Changing a minibinder against a MarR family regulator

The starting design is a 74-residue minibinder with four helices, modelled against a MarR family transcriptional regulator from Betaproteobacteria. All structures and outcomes here come from computation, and none has been checked by experiment.

Target: MEGYRAEESLGFYIGSVRSRLINALDVKLAPLGLTSAQWLVLVRVQARPGCTAAELCRCINTDTGSMTRMVDRLEEKGFIRRVRSQEDRRVVHLEMTEAGKALYPQVIPPVVDLLNVHLQGFSQEELDMLIGFLKRILANNEISFSGS

Starting design: SILEEIEEFEKSLQKFTDEQLEAFREYFKKKGGGFVRQMVNSKDLEEFRKRLSKALKLMLILMLIGEEEEEEEQ

Predicted starting complex, target first:
């Protein structure tokens, strides 16, 4: 009896929703010259001005080579810059340029337009519940790893 | 952790000026649609900021959640 239906599992629903939203986000961001991965880098630099590339590698859970390429692309486009620490020249901080600061708010309308399509019919209370459930799942996973 | 990143992201959203928020609100008023209608029908600009932040937070959570679950699964 092979009656298990993968499309009914929690992992399938979360993964399917995430995949569709990321793909649609890439389409929405393309006119701005960004991928969704590059936008995440900008989000993190905006949230932590002066963070290092090493700190970003840990946050994004990606290898150093992949992070370096993303930073190179964003620097080439003029949205961020590398600033070497005067106290320790091995430390490189990342900063938003004026162009990056101007670009950052321009991402907000396309992101919300995407959500307007996919969250049609949701109330604010339903959105609160969804966010709360997702955060609870994440918190439970962190408790599980704390024992290792 | 993802939860810490979400908190830092929320703090960054408090940095939008009232002028920027009003520009977003005017843009979404022109768009229409059920979800954005709820955002723009807020009573004041601060409530609009909260609803906008909520929507963006959900997007961020969904973008980040897959990587942490993959690590925990094996």
């Amino acid at each position: 009896m092979e009656g298990y239906r993968a499309e009914e599992s929690l992992g399938f629903y979360i993964g399917s929703v995430r995949s569709r939203l990321i793909n649609a986000l890439d389409v929405k961001l393309a006119p701005l010259g960004l991928t969704s991965a590059q936008w995440l880098v900008l989000v993190r630099v905006q949230a932590r001005p002066g963070c290092t590339a090493a700190e970003l590698c840990r946050c994004i859970n990606t290898d150093t080579g992949s992070m370096t390429r993303m930073v190179d692309r964003l620097e080439e486009k003029g949205f961020i810059r590398r600033v070497r620490s005067q106290e320790d020249r091995r430390v490189v901080h990342l900063e938003m340029t004026e162009a990056g600061k101007a670009l950052y708010p321009q991402v907000i309308p396309p992101v919300v337009d995407l959500l307007n399509v996919h969250l049609q019919g949701f109330s604010q209370e339903e959105l609160d519940m969804l966010i709360g459930f997702l955060k609870r799942i994440l918190a439970n996973n962190e408790i599980s790893f704390s024992g290792s | 952790s993802i939860l810490e990143e979400i908190e830092e992201f929320e703090k960054s959203l408090q940095k939008f000026t009232d002028e920027q928020l009003e520009a977003f609100r005017e843009y979404f008023k022109k768009k229409g649609g059920g979800f954005v209608r709820q955002m723009v029908n807020s009573k004041d600009l601060e409530e609009f900021r909260k609803r906008l932040s909520k929507a963006l937070k959900l997007m961020l959570i969904l973008m980040l959640i897959g990587e942490e679950e993959e690590e925990e699964e094996q």

The binder's fourth helix lies along a largely hydrophobic target surface that includes L21, W39, L40, V111 and I131. Its second helix covers target P105 to D113, its third meets N116 and L119, and its first reaches V43, R44 and L138. Each mutant is compared with the working design, the best so far, which begins as this one. Changes always name binder residues.

Q: F35, in the third helix, packs against target L115, N116, L119 and L127, while E72 in the tail has no lasting contact. Are F35N and E72I together a help, a hindrance or neither?

A: A hindrance to predicted binding. N35 hydrogen bonds to the target's L119 backbone but gives up the ring's packing, and I72 stays free. A small polar side chain probably covers these leucines poorly.

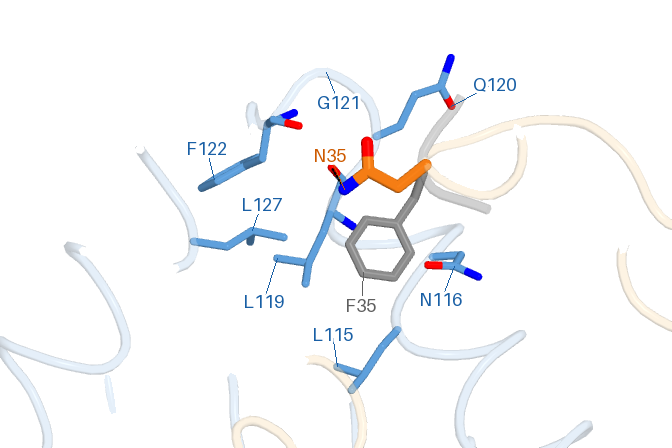
F35N beside target L115, N116, L119 and L127, with the old side chain gray, the new one orange and the target's residues blue. The close-ups each come from a single predicted structure, whose polar contacts are dashed; only those that persist from model to model count as bonds in the text.

Q: L52, in the fourth helix, rests on target I108, and E72 is unengaged. Which way does affinity move with L52I and E72D?

A: It is predicted to stay about where it is, so neither change is kept. I52 still meets I108, and D72 finds no partner. Both swaps preserve the side chain's general chemistry, which may be all that is needed here.

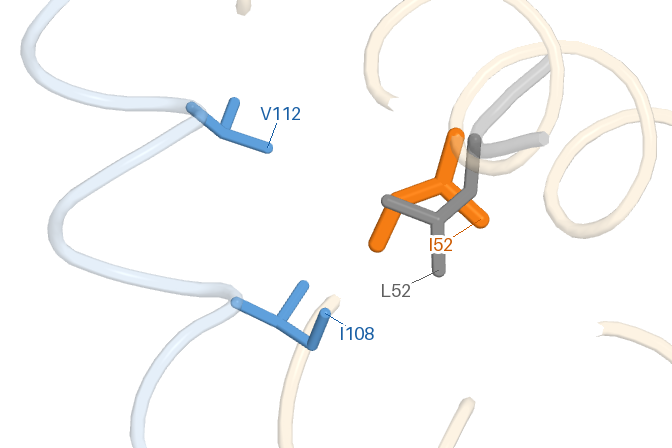
L52I with target I108 and V112.

Q: E5, in the first helix, forms a salt bridge with target R44. M63, in the fourth, packs on target L25, S36, W39 and L40. How would you characterise E5D with M63L?

A: Neutral, with modelled binding much the same. D5 pairs with target R44 and R48, while L63 keeps W39 and L40 and trades its other packing for L21 and I22. An acid still faces arginines and a hydrophobic residue still fills its site, which likely explains the tie.

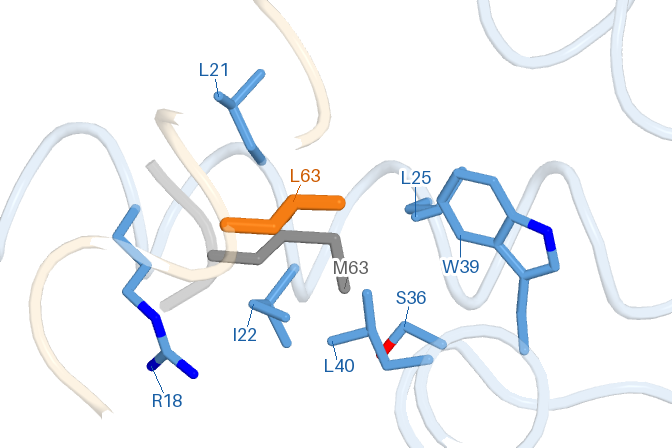
M63L among target L21, I22, L25, S36, W39 and L40.

Q: F9, in the first helix, touches target V43, and F16, in the following loop, lies on target Y104, P105 and I108. Might the F9L, F16Y mutant bind more poorly?

A: No, similar binding is expected. L9 packs on target V43 and R44, while Y16 holds only I108. Gains and losses may offset each other.

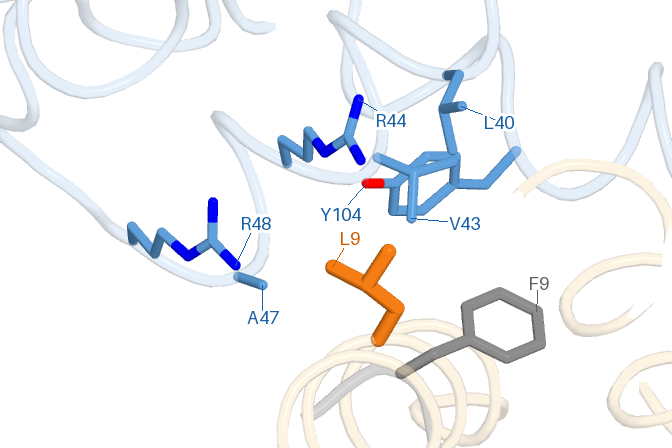
F9L near target L40, V43 and R44.

Q: F24, in the second helix, covers target P105, I108 and P109, sharing that patch with F16. What is the expected effect of F16E and F24M?

A: They are expected to diminish binding. E16 only grazes the patch, and M24 no longer packs on P109. Prolines and isoleucine offer a nonpolar surface that suits rings better than a carboxylate, though either change could be responsible.

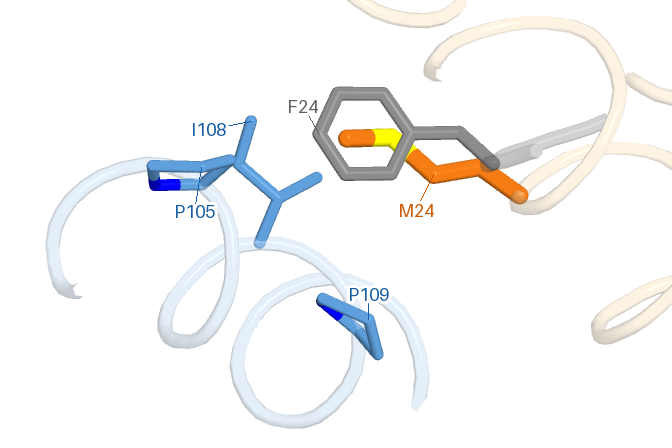
F24M over target P105, I108 and P109.

Q: E8, in the first helix, brushes target A47, and E69, in the tail, brushes target I14. Does E8F with E69D make a stronger or a weaker candidate?

A: Neither, according to the prediction. F8 leans on target R48, and D69 has no stable contact. Extra packing at the rim apparently adds little.

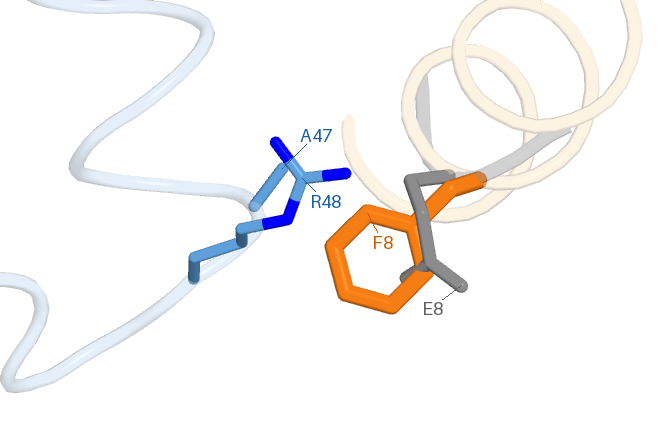
E8F next to target A47 and R48.

Q: The tail's E68 sits near the like charge of target E142, and E72 is free. What is your verdict on E68Y with E72R?

A: Neither help nor hindrance in the model. The like-charge pairing disappears and Y68 hydrogen bonds to the target's C59 backbone, while R72 stays free. The tail may be too mobile for such gains to count.

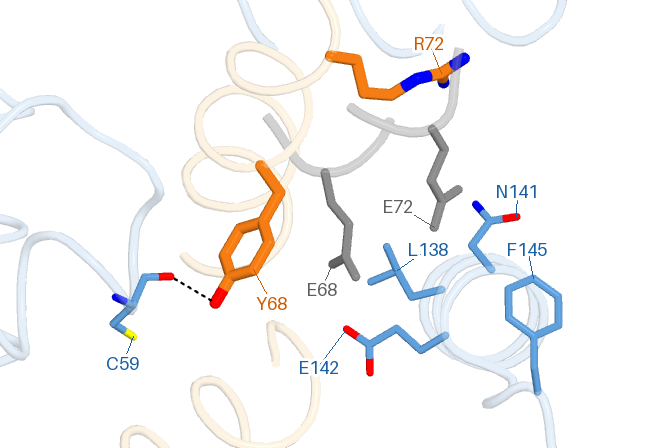
E68Y and E72R with target C59, L138 and E142.

Q: F35 sits on target L115, N116, L119 and L127, and E67 in the tail skims target I60 and N61. Where does affinity go with F35Y and E67Q?

A: Upward, the model predicts, and this mutant becomes the working design. Y35 keeps the packing on L119 and L127 and the backbone hydrogen bond to N116, and adds a hydrogen bond to target Q124. Q67 settles against N61. Tyrosine plausibly suits a nonpolar patch with a polar edge, although the two changes cannot be credited separately.

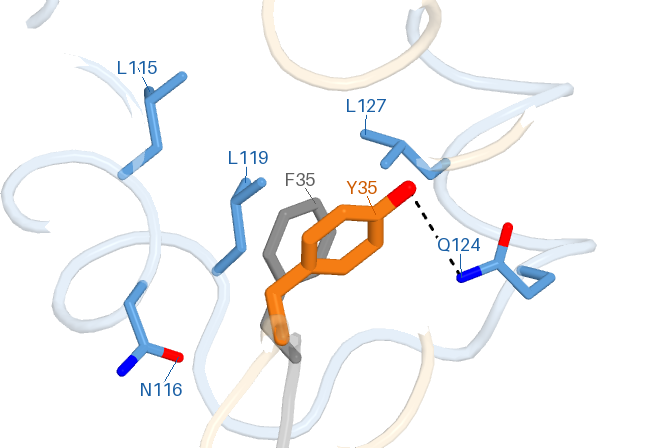
F35Y with target L115, N116, L119, Q124 and L127.

Q: K54, in the fourth helix, pairs with target D128, hydrogen bonds to Q124 and packs on L127 and I131. E68 now has no steady partner. How would you describe the effect of K54N and E68L?

A: Neutral for predicted binding, so the working design stands. N54 replaces the salt bridge with a hydrogen bond to D128 and still touches I131. L68 makes backbone hydrogen bonds with target N61 and T62. The salt bridge seems dispensable, unless the tail compensates.

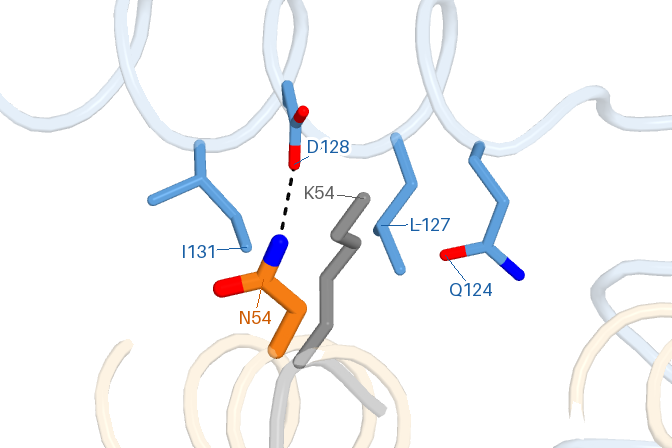
K54N facing target Q124, L127, D128 and I131.

Q: Q20, in the second helix, hardly reaches target P105, while Y35 engages target N116, L119, Q124 and L127. Could Q20R with Y35R bind more poorly?

A: Yes, poorer binding is expected. R20 remains marginal, and R35 holds no steady contact with the target. Together with the asparagine mutant, this suggests that position 35 needs a ring against the leucines.

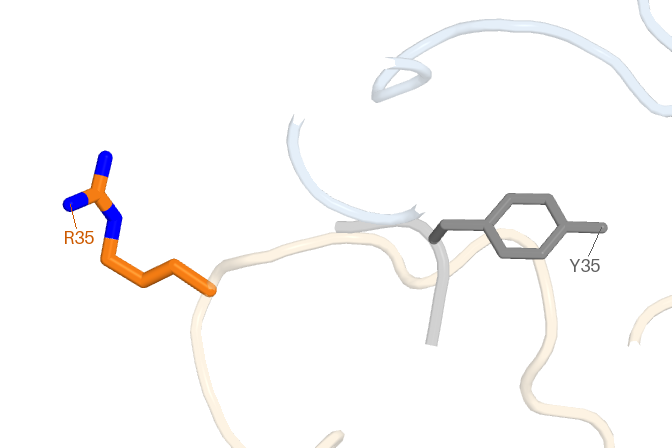
Y35R, with the old binder laid onto the new pose and no target residue near enough to be drawn.

Q: L58, in the fourth helix, nestles against target L119, L130 and I131, and I65, just beyond it, touches target L138. In short, what should L58R and I65A do?

A: They are expected to weaken binding. R58 gives up L119 and L130, reaching target Q124 and D128, and binder Y35 loses its own bond to Q124. A65 scarcely reaches L138. A new salt bridge probably cannot repay the lost hydrophobic packing.

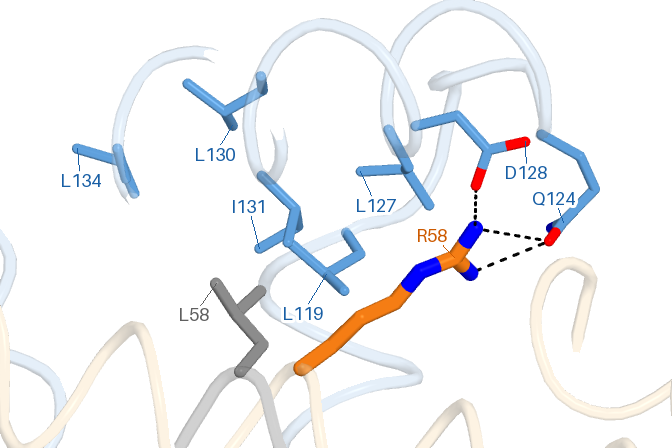
L58R among target L119, Q124, D128, L130 and I131.

Q: F24 spans target P105, I108 and P109, while G34, in the loop before the third helix, lightly touches target N116 and Q120. Is the F24V, G34Q mutant a stronger or a weaker candidate?

A: A far weaker one, as modelled. V24 only grazes I108, and Q34 only grazes N116. Valine is likely too short to cover the patch, and replacing a flexible glycine may also strain the loop.

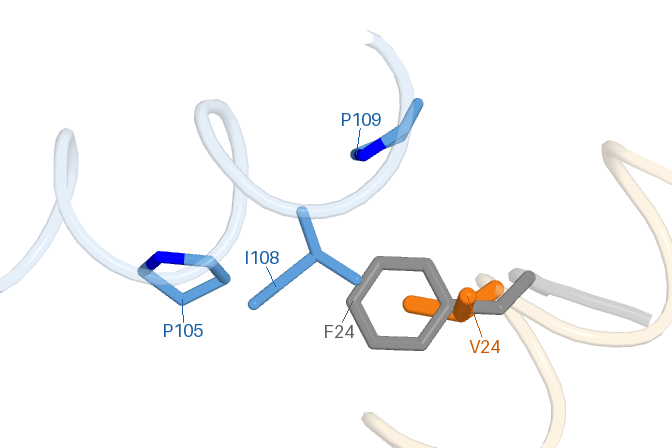
F24V opposite target P105, I108 and P109.

Q: In the working design, F9 packs on target L40, V43, R44 and C59, and F24 lies on the proline patch. Do F9H and F24I help, hinder or do neither?

A: They hinder predicted binding. H9 retains only V43 and R44, and I24 only I108. Methionine, valine and isoleucine at 24 all lose P109, suggesting that the broad ring matters, though each comes with a second change.

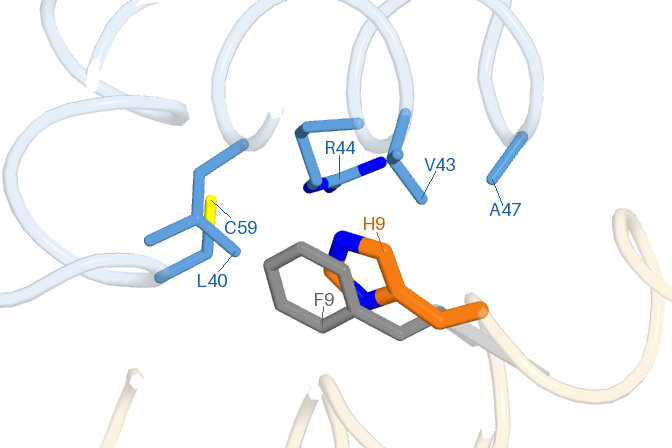
F9H near target L40, V43, R44 and C59.

Q: Y27, in the second helix, packs on target P109 and D113 and hydrogen bonds to the latter. Q20 sits at the fringe of target P105. In which direction do Q20R and Y27Q take affinity?

A: Downward, by the prediction. Q27 keeps P109 but loses D113, and R20 has no lasting contact. Glutamine probably cannot match tyrosine's combination of a flat surface and a well-placed hydroxyl.

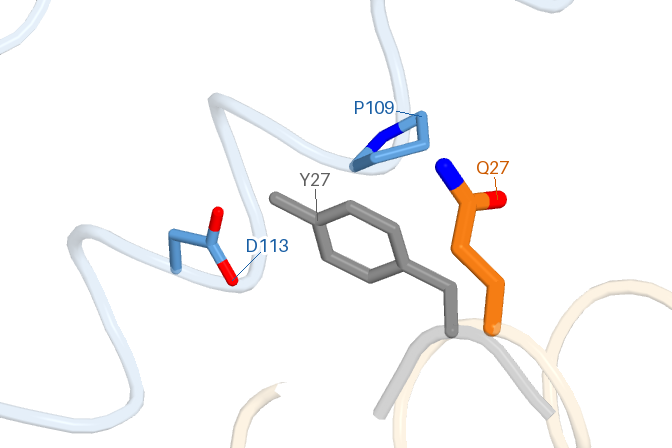
Y27Q with target P109 and D113.

Q: Y27 bridges target P109 and D113, and L58 packs on target L119, L130 and I131. How would you characterise Y27D with L58R?

A: Very unfavourable for modelled binding. D27 hardly reaches P109, and R58 again trades L119 and L130 for polar partners. Two packing sites are weakened at once, and an aspartate may also be repelled by target D113.

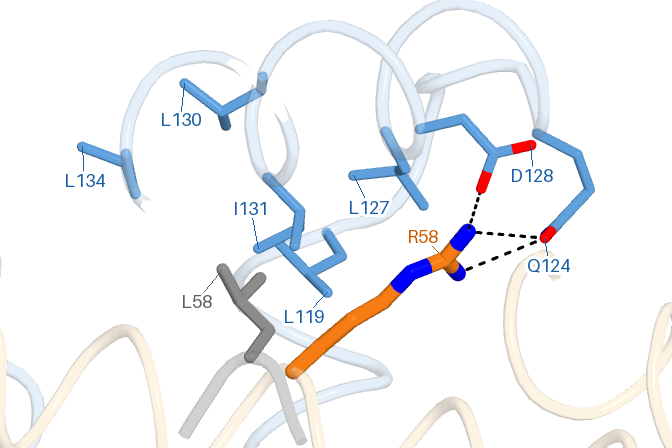
L58R with target L119, L127, D128, L130 and I131.

Q: S12, in the first helix, touches target Q46 and A47 and hydrogen bonds to Y104. L60, in the fourth, just brushes target L40. Might the S12E, L60Y mutant bind more poorly?

A: No, it is predicted to bind better, and it becomes the working design. E12 hydrogen bonds to Q46 in place of Y104, and Y60 packs on target L40 and V43. The larger ring plausibly reaches surface that leucine leaves uncovered, but either change may supply the gain.

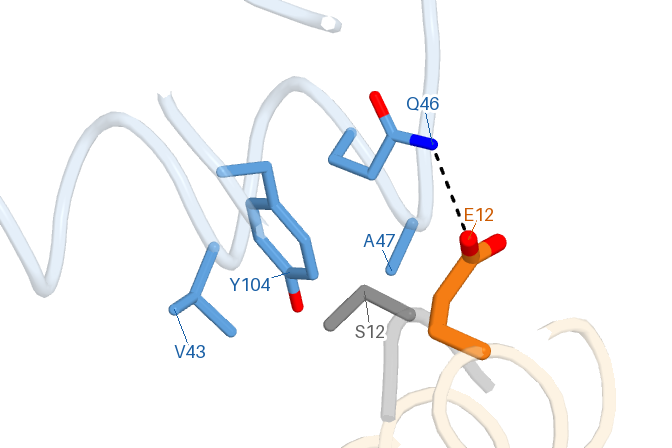
S12E beside target V43, Q46, A47 and Y104.

That mutant is the best design overall. It carries S12E, F35Y, L60Y and E67Q, ranks above the start, and has a confidently predicted interface.

Final design: SILEEIEEFEKELQKFTDEQLEAFREYFKKKGGGYVRQMVNSKDLEEFRKRLSKALKLMYILMLIGQEEEEEEQ

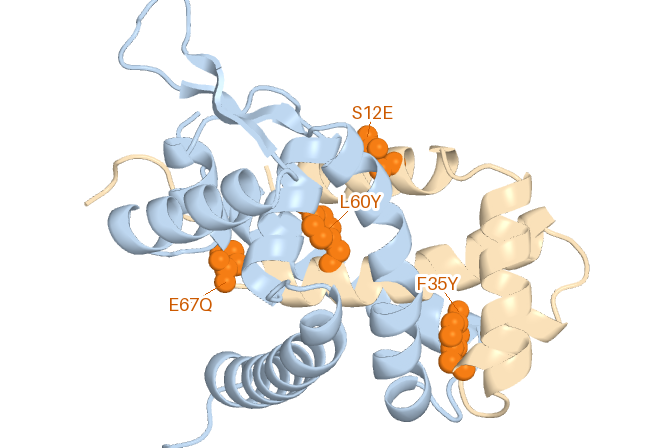
The final complex, with the target pale blue, the binder pale orange and the side chains that differ from the start as orange spheres.

The predictions favor broad hydrophobic coverage with hydrogen bonds at its edges, though paired changes make each assignment an inference. They favor aromatic rings at binder positions 16 and 24 over target P105 to P109, tyrosine at 27 for target P109 and D113, and tyrosine at 35 for target L119, L127 and Q124. In the binder's fourth helix they favor leucine at 58 against target L119, L130 and I131. Tyrosine at 60, on target L40 and V43, is favored alongside glutamate at 12, by target Q46.

Conservative swaps appear tolerated at binder positions 5, 9, 52 and 63, as does asparagine at 54, and tail positions 68, 69 and 72 seem to offer little. The predictions argue against shrinking the ring at 24, replacing the rings at 27 and 35 with nonaromatic polar residues, and putting charge on the nonpolar sites at 16 and 58, even where a new salt bridge forms.